Researcher: The target is large ribosomal subunit protein uL18, a component of the ribosome, and the binder is a 64-residue minibinder.

Target sequence: MEPAAKKAQMRKRRHRRVRKRLEGTPERPRLCVFRSNRHIYAQVIDDWNRRTLASCSSLSRELRDELAHGRSVESAARVGEVLARKCIESGITAVVFDRAGYKYHGRVKALAEAARAQFAEAGVQGF

Starting binder: QEEGRMSLRHAADNFGFIARDNGVSEEELERVEREFRERIEEFDLELSMEDFERVFEEVFSRLQ

Predicted structure:
Amino acid sequence: MEPAAKKAQMRKRRHRRVRKRLEGTPERPRLCVFRSNRHIYAQVIDDWNRRTLASCSSLSRELRDELAHGRSVESAARVGEVLARKCIESGITAVVFDRAGYKYHGRVKALAEAARAQFAEAGVQGF
Amino acid sequence: QEEGRMSLRHAADNFGFIARDNGVSEEELERVEREFRERIEEFDLELSMEDFERVFEEVFSRLQ
């Protein structure tokens, strides 16, 4: 048994409850960004039904083969563009953007701006 | 201060989407998703993206 893991679980549970958070709904799901040193990821989440409706990342073989590497502003923009296109094809035309605690610049901004542009090009609400 | 972290549920969903995007057959998908879920159980409620990537590569590399 790992006592440290149990203690960490209880601490994280408490901290989550006091954090401010955006909430995605079926009508306007949450477009959430995650990044690492090597890649950037985006998911579109319906928090009410606890479902991920769409996902895209620079880790996907398709984008990985297309992009020089997964941590550039260009890679982030491509992920945003592709994710928005997937959303539109699935009937998702409005989202709320969640920067997930990252500052709105660099890769996060590039992803968001590209997604927003793709929604605008399709003539839908986006975010 | 606090950076984005992925809940275990969202990590499992994300794994499935990425696996499909990388050509994993539906026959194999159920098995690899189960393995991925089992491997991430140790992270409690959420995991870092670096940990997600490590486990993803461990599970996915066995398919290649």

Where do they meet?

Modeller: Mainly on the target's strands, around Phe34, Tyr41, Gln43 and Thr52 to Ser55, with Leu59, Arg61, Lys86 and Tyr102 nearby. The binder presents its first and third helices and its N-terminal segment. All structures and binding changes here come from computation, with no laboratory measurement.

Researcher: A colleague thinks p.Arg5Gln + p.Asn14Asp + p.Glu50Leu binds more poorly than the starting design. Is that so?

Modeller: Yes, it is predicted to bind more weakly, with no reliable pose. Binder Asn14 rests on target Gln43 and hydrogen-bonds to Ser55, where an aspartate might bury a charge. Binder Arg5 and Glu50, by target Phe34 and Ser36, change too, so the cause is open.

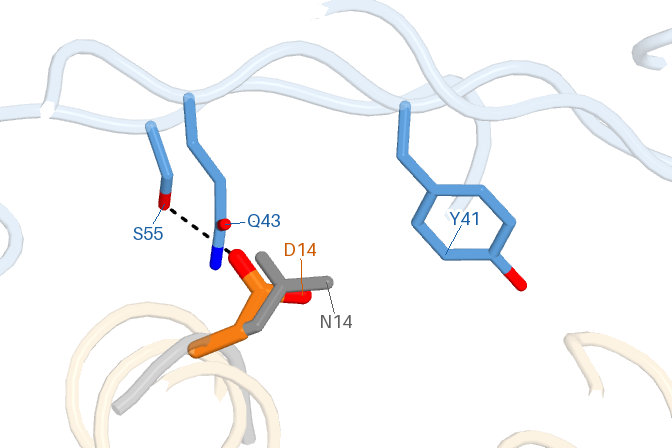
Binder p.Asn14Asp near target Tyr41, Gln43 and Ser55, with the old side chain gray, the new one orange and target residues blue. These views use one predicted model apiece and draw its polar contacts as dashes; a bond that most other predictions lack is treated as absent in the text.

Researcher: What does p.His10Trp + p.Phe17Gln + p.Phe52Met do to affinity?

Modeller: It reduces predicted affinity sharply, leaving no dependable pose. In the binder's first helix, His10 lies against target Ile45 and Phe17 covers Thr52, Ala54 and Ser55; in the third, Phe52 meets target Tyr41. Added bulk or the loss of either phenylalanine could be responsible.

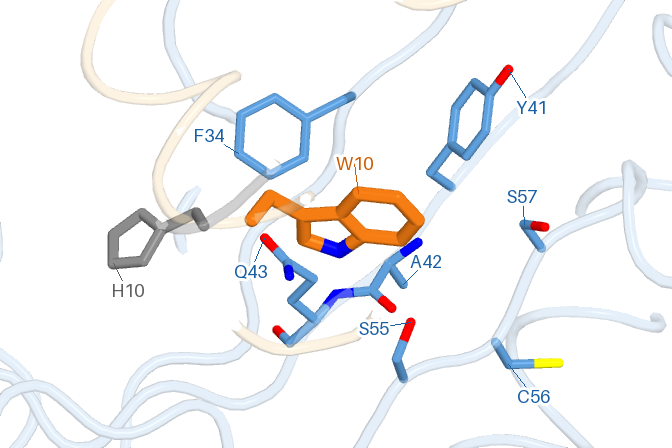
Binder p.His10Trp, overlaid on the earlier pose, near target Phe34, Tyr41, Gln43 and Ser55.

Researcher: Does p.Glu2Met + p.Glu53Ile + p.Glu57Asp bind more tightly than the starting design?

Modeller: No, predicted binding is weaker and the placement uncertain. Binder Glu53 hydrogen-bonds to target Ser36 and Tyr41, which an isoleucine side chain cannot do. Binder Glu57 forms a salt bridge with target Arg38 that a shorter aspartate might miss, while Glu2 only grazes the target.

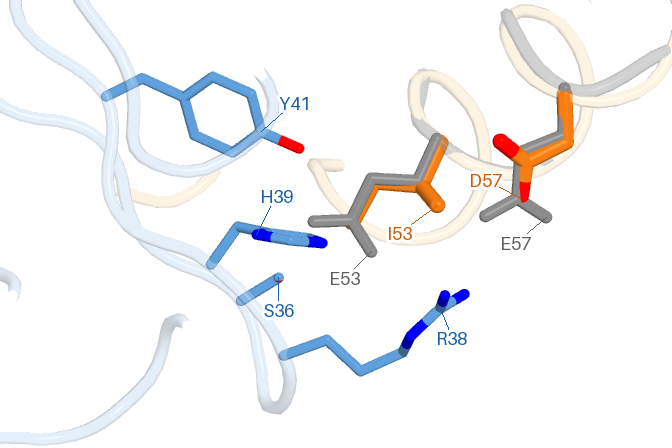
Binder p.Glu53Ile + p.Glu57Asp, overlaid on the earlier pose, near target Ser36, Arg38, His39 and Tyr41.

Researcher: Describe how p.Glu3Ala + p.His10Asn + p.Glu42Lys compares.

Modeller: It is predicted to bind more tightly, and becomes the current lead. Binder Ala3 adds target Gly101 to the existing Tyr102 contact and makes a backbone hydrogen bond to Tyr102. Binder Asn10 keeps its backbone bond to target Gln43 but leaves Ile45, and position 42 stays off the interface. Binder Asn22 also gains a backbone bond to target Arg61. No single substitution can take the credit.

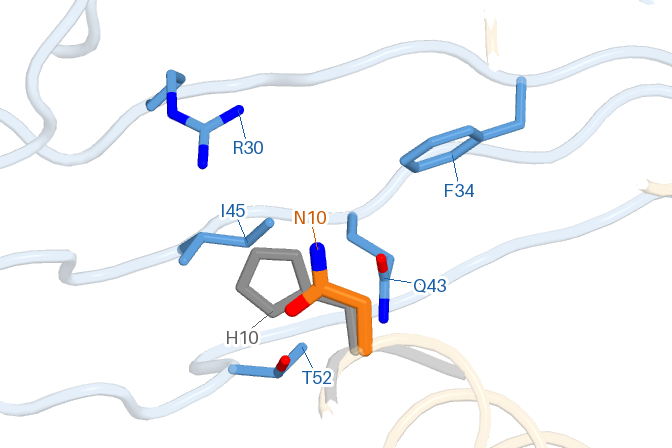
Binder p.His10Asn near target Arg30, Phe34, Gln43, Ile45 and Thr52.

Researcher: Would one anticipate p.Gly4Leu + p.Asn10Thr + p.Asn22Glu binding less well than the current lead?

Modeller: Yes, much weaker binding is anticipated, without a trustworthy pose. Binder Gly4 bonds backbone to backbone with target Ala100, perhaps in a shape leucine disfavors. Binder Asn22 hydrogen-bonds to target Arg61 and Arg64; glutamate suits their charge, but is longer and lacks a side-chain donor. Threonine at binder position 10 may also strain the helix.

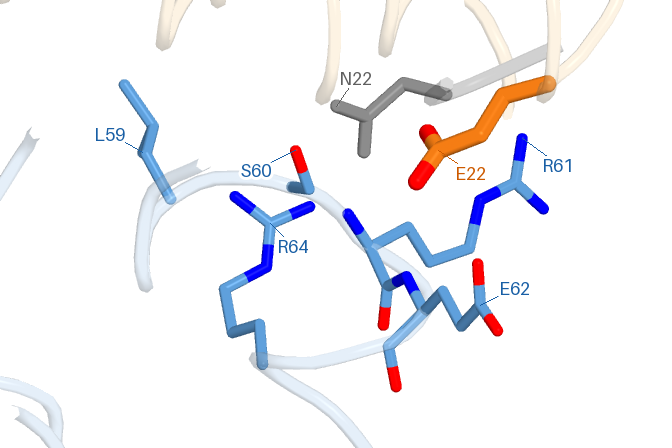
Binder p.Asn22Glu, overlaid on the earlier pose, near target Leu59, Ser60, Arg61 and Arg64.

Researcher: Assess whether p.Glu2Asp + p.Asp21Glu + p.Glu53Arg damages binding.

Modeller: It does, severely, in the prediction, and no pose is convincing. Binder Asp21 hydrogen-bonds to target Ser60 and pairs with Lys86; glutamate keeps the charge but alters the reach. Arginine replaces binder Glu53's hydrogen-bond acceptors with donors and brings positive charge to an already basic surface. Either could matter.

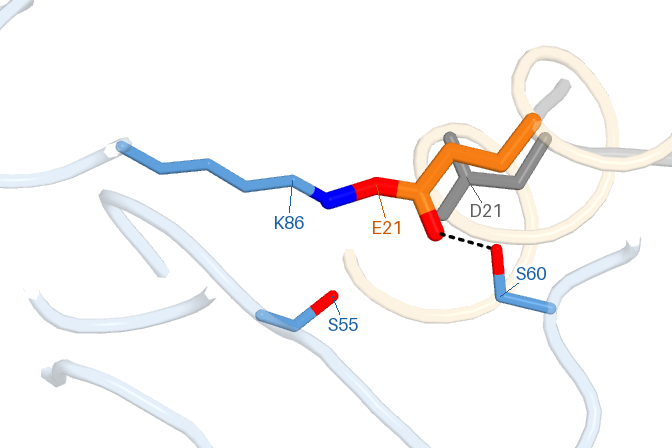
Binder p.Asp21Glu near target Ser55, Ser60 and Lys86.

Researcher: My colleague expects p.Glu2Phe to bind more poorly. Do you agree?

Modeller: No, predicted binding is comparable, and the current lead stays. Neither side chain holds a steady target contact in this loop, which suggests that position 2 contributed little to the earlier losses.

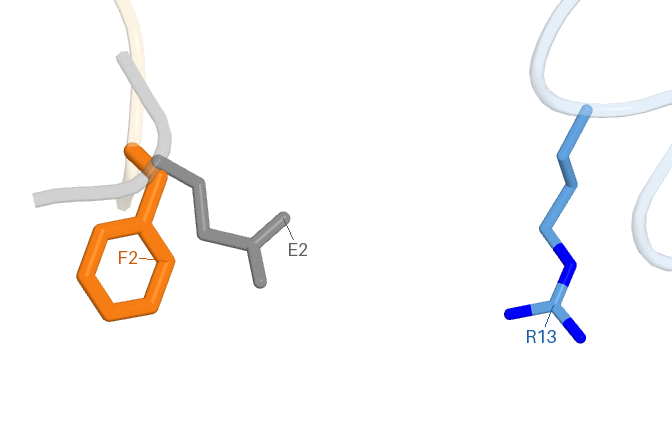
Binder p.Glu2Phe with target Arg13.

Researcher: What does p.Ala3Leu + p.Asp21Tyr + p.Glu50Asp do to affinity?

Modeller: Predicted affinity falls steeply, and the pose is unresolved. Tyrosine cannot reproduce binder Asp21's salt bridge to target Lys86, and leucine may crowd the spot where binder Ala3 meets target Gly101 and Tyr102. Binder Glu50 only brushes target Ser36 and Asn37, so it seems a less likely cause.

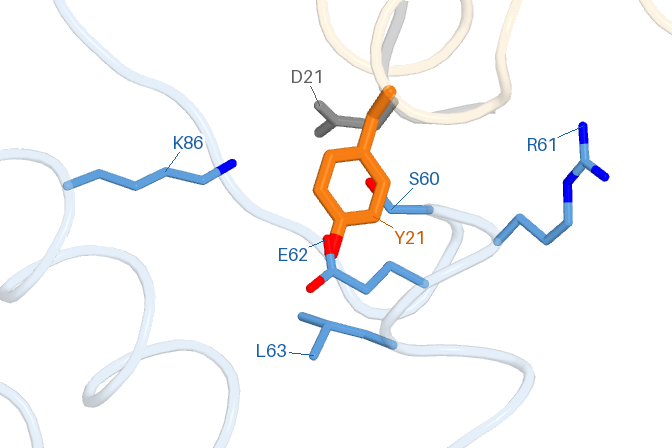
Binder p.Asp21Tyr, overlaid on the earlier pose, near target Ser60, Arg61, Glu62 and Lys86.

Researcher: Does p.Phe52Gln bind more tightly than the current lead?

Modeller: No, it is predicted to be far weaker. Binder Phe52 lies against target Tyr41, whereas glutamine finds no steady partner. The pose shifts, breaking binder Asn22's packing and backbone bond with target Arg61, and binder Phe56's contact with target Leu59. Such widespread effects suggest that the ring helps position the binder's helices.

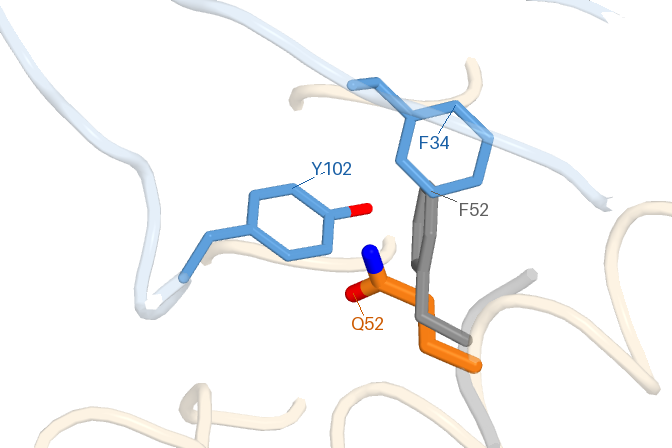
Binder p.Phe52Gln, with the old binder overlaid on the new pose, near target Phe34 and Tyr102.

Researcher: Describe how p.Arg9Gln + p.Asp13Glu + p.Ile18Leu binds.

Modeller: More weakly than the current lead, by prediction. In the first helix, Gln9 largely gives up the packing on target Arg50, and Leu18 trades target Tyr41 for Ser60 while keeping Leu59. Yet binder Glu13 adds contact with target Arg51 and a bond to Thr52's backbone, and binder Glu50 gains contacts too. The lost packing may outweigh these additions.

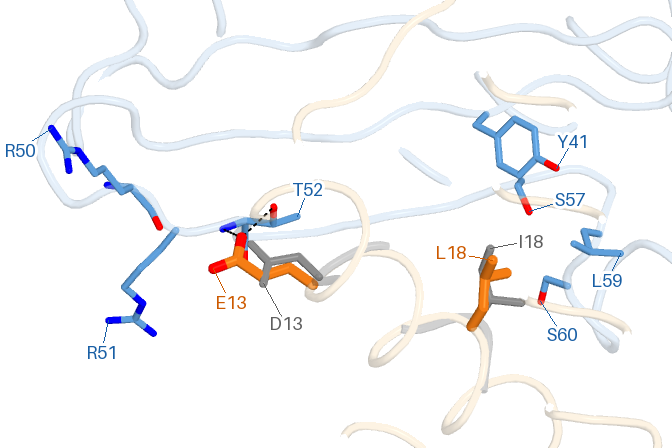
Binder p.Asp13Glu + p.Ile18Leu near target Tyr41, Arg50, Arg51, Thr52, Leu59 and Ser60.

Researcher: Would one anticipate p.Phe56Lys binding less well?

Modeller: Yes, weaker binding is anticipated. Binder Phe56 presses on target Leu59, while lysine only skims it and Tyr41. The pose moves, and binder Asn14, Phe17 and Asp21 lose their links to target Ser55, Ala54 and Lys86, respectively. A charged tip probably suits this hydrophobic patch poorly.

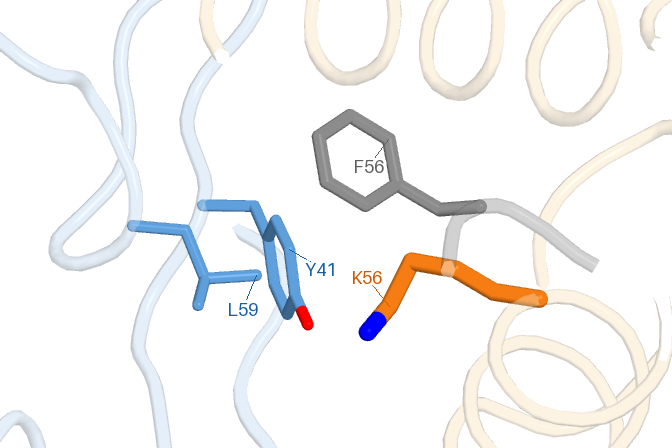
Binder p.Phe56Lys near target Tyr41 and Leu59.

Researcher: Assess whether p.Glu2Ala + p.Phe17Gln + p.Met49Gln damages binding.

Modeller: It does; predicted binding suffers greatly, with no credible pose. Binder Met49, in the third helix, lies across target Phe34, Arg35, Ser36 and Tyr41. Making both it and Phe17 polar plausibly weakens the packing of two helices at once.

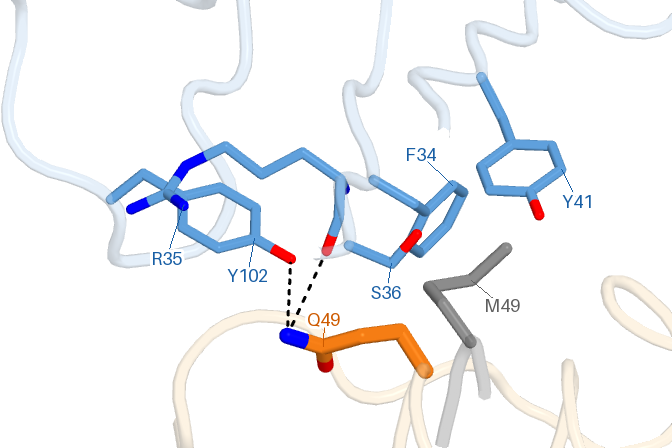
Binder p.Met49Gln near target Phe34, Arg35, Ser36, Tyr41 and Tyr102.

Researcher: Is my colleague right that p.Ala3Tyr + p.Arg5Val + p.Asp21Lys binds more poorly?

Modeller: Yes, according to the prediction. Binder Lys21 finds a salt bridge with target Glu62, but sits near the like-charged Lys86, formerly Asp21's partner. Binder Tyr3 scarcely reaches target Tyr102 and loses the backbone bond, while position 5 remains marginal. The new salt bridge apparently does not compensate.

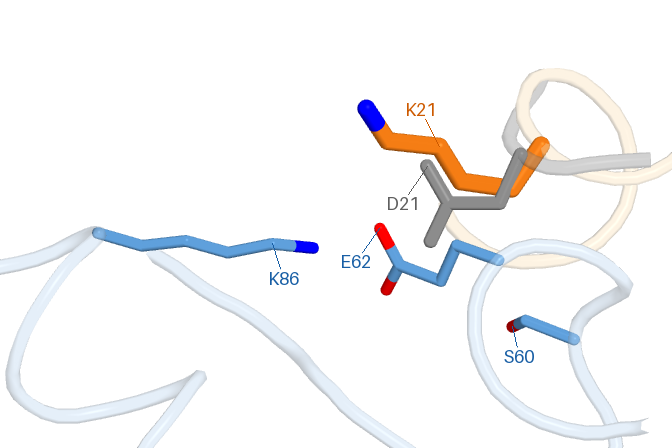
Binder p.Asp21Lys near target Ser60, Glu62 and Lys86.

Researcher: What does p.Asn14Leu + p.Ser48His + p.Phe60Arg do to affinity?

Modeller: It raises predicted affinity, making this candidate the current lead. Binder Leu14 gives up the hydrogen bond to target Ser55 and packs against Tyr41 as well as Gln43. Binder position 48 has no steady contact, and Arg60 approaches the like-charged target Arg64. Binder Asp13 gains a bond to target Thr52's backbone, while Asn22 and Met49 shed some contacts. Leucine's nonpolar packing is a plausible explanation, though it is not isolated.

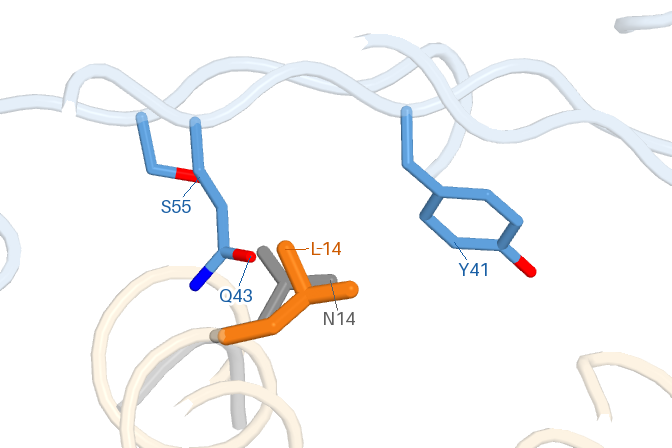
Binder p.Asn14Leu near target Tyr41, Gln43 and Ser55.

Researcher: Does p.Glu2Tyr + p.Phe17Arg + p.Glu53His bind more tightly?

Modeller: No, predicted binding is much weaker, and no pose is reliable. Arginine puts a charge where binder Phe17 covers target Thr52, Ala54 and Ser55. Histidine may also fail to match binder Glu53's bonds to target Ser36 and Tyr41.

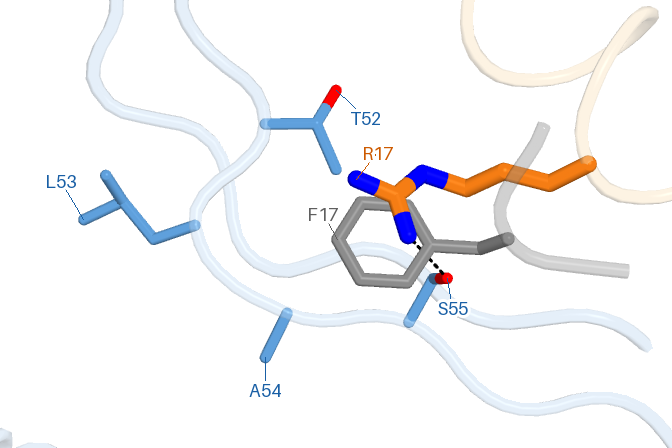
Binder p.Phe17Arg near target Thr52, Leu53, Ala54 and Ser55.

Researcher: Describe how p.Asp13Glu + p.Phe17Leu + p.Glu53Lys compares with the current lead.

Modeller: It is predicted to bind far more weakly, in a different pose. Binder Leu17 moves to target Tyr41, and binder Lys53 to target Phe34, abandoning the bonds to Ser36 and Tyr41. Binder Glu13 keeps only a hydrogen bond to target Thr52. Hydrophobicity alone may not suffice at position 17, although the other substitutions cloud that reading.

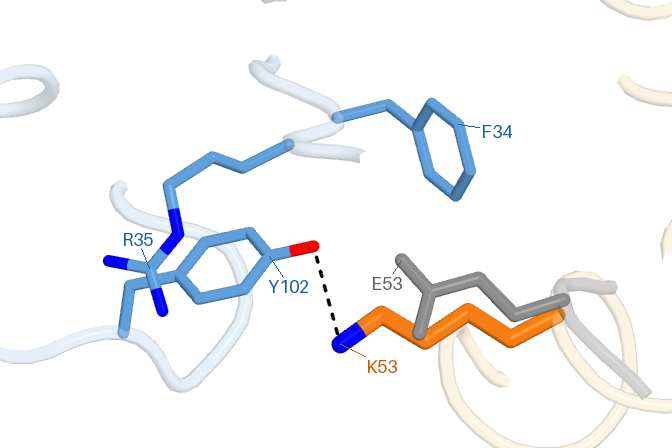
Binder p.Glu53Lys, with the old binder overlaid on the new pose, near target Phe34, Arg35 and Tyr102.

Researcher: Would one anticipate p.Met49Ile binding less well?

Modeller: No, better binding is anticipated, and this becomes the current lead. Binder Ile49 keeps target Phe34 and Tyr41 and adds Arg35. Binder Asn10 picks up target Ile45, although binder Phe52 leaves target Tyr41. A branched, less flexible hydrophobic side chain probably fits better between the target's rings.

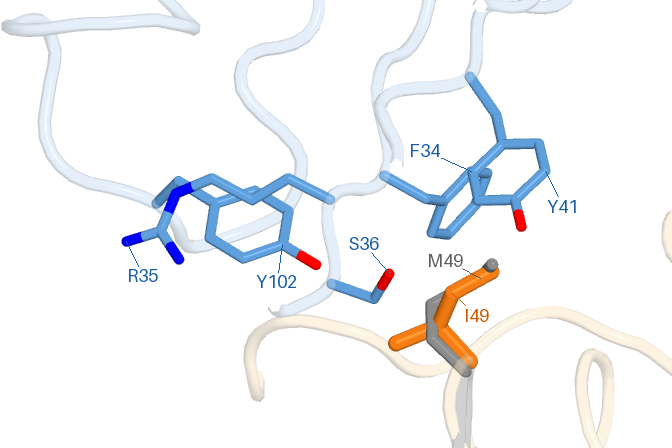
Binder p.Met49Ile near target Phe34, Arg35, Ser36, Tyr41 and Tyr102.

Researcher: Assess whether p.Glu33Asn damages binding.

Modeller: It doesn't; predicted binding is about the same, and the current lead stays. This position in the binder's second helix has no steady target contact with either side chain.

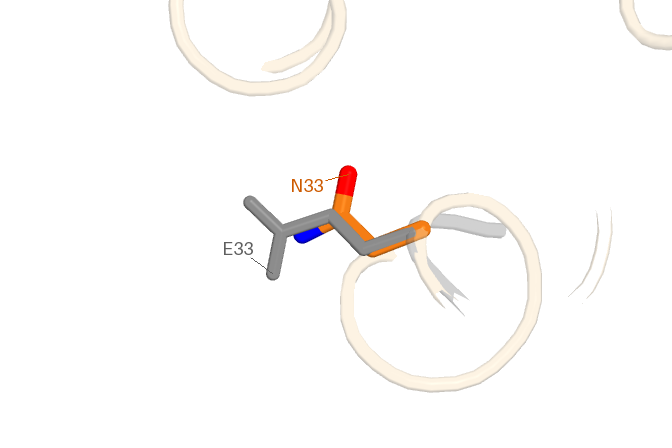
Binder p.Glu33Asn, with no target residue close enough to draw.

Researcher: My colleague suspects that p.Ala3Glu + p.Asp21Asn + p.Gly23Glu binds more poorly. Does it?

Modeller: Yes, far more poorly in the prediction. Binder Asn21 loses the salt bridge to target Lys86, instead touching Ser60 and bonding to the backbones of Arg61 and Glu62. Binder Glu23 gains a salt bridge with target Arg61, and Glu3 retains alanine's packing. Binder Asn10, Asp13 and Asn22 also lose contacts, so the new pairing may come at the expense of the first helix's fit.

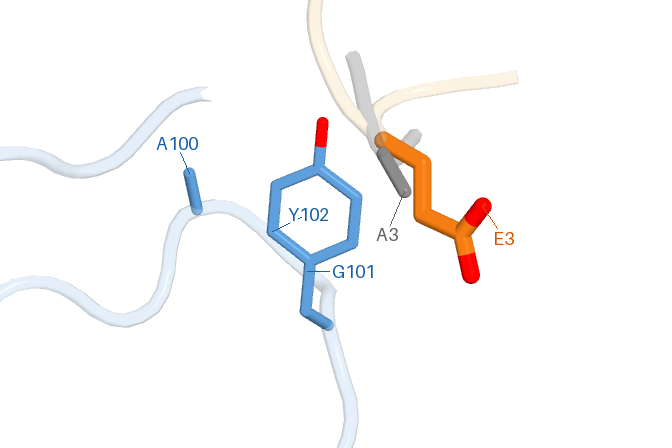
Binder p.Ala3Glu near target Ala100, Gly101 and Tyr102.

Researcher: Which design is best overall?

Modeller: The one carrying p.Glu3Ala + p.His10Asn + p.Asn14Leu + p.Glu42Lys + p.Ser48His + p.Met49Ile + p.Phe60Arg. It is predicted to bind far better than the starting design, with a confidently modelled interface.

Final sequence: QEAGRMSLRNAADLFGFIARDNGVSEEELERVEREFRERIEKFDLELHIEDFERVFEEVRSRLQ

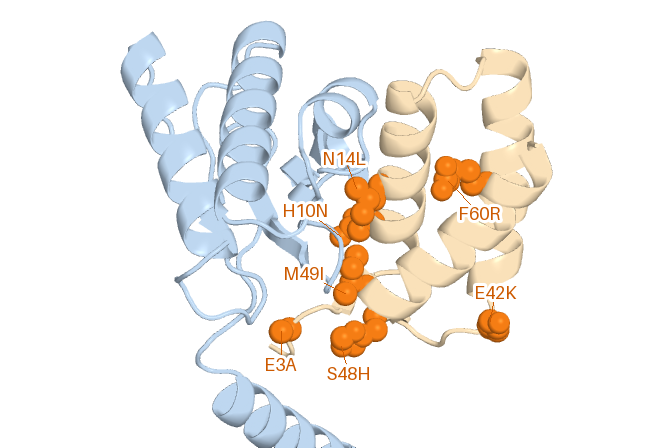
The final complex, with the target pale blue, the binder pale orange and side chains that differ from the start as orange spheres.

Researcher: What does this target want from a binder?

Modeller: The predictions favor hydrophobic cover over target Phe34, Tyr41 and Leu59, supplied by binder Leu14, Ile18, Ile49 and Phe56, with Phe17 over target Thr52, Ala54 and Ser55. Binder Phe52 seems worth keeping, perhaps for structural support. The evidence is clearest at positions 49, 52 and 56, each changed alone.

Around that core, they favor binder Asp13 bonding to target Thr52, Asp21 paired with target Lys86, Asn22 by target Arg61 and Arg64, and Glu53 bonding to target Ser36 and Tyr41. Small binder residues at 3 and 4 appear to suit the target's Tyr102 loop. These preferences rest on combined substitutions and are less certain.

Binder positions 2 and 33 tolerate the single substitutions tried. The predictions disfavor polar or charged replacements for Phe17, Phe52 and Phe56, and giving up Asp21 or Glu53, even when new contacts appear nearby.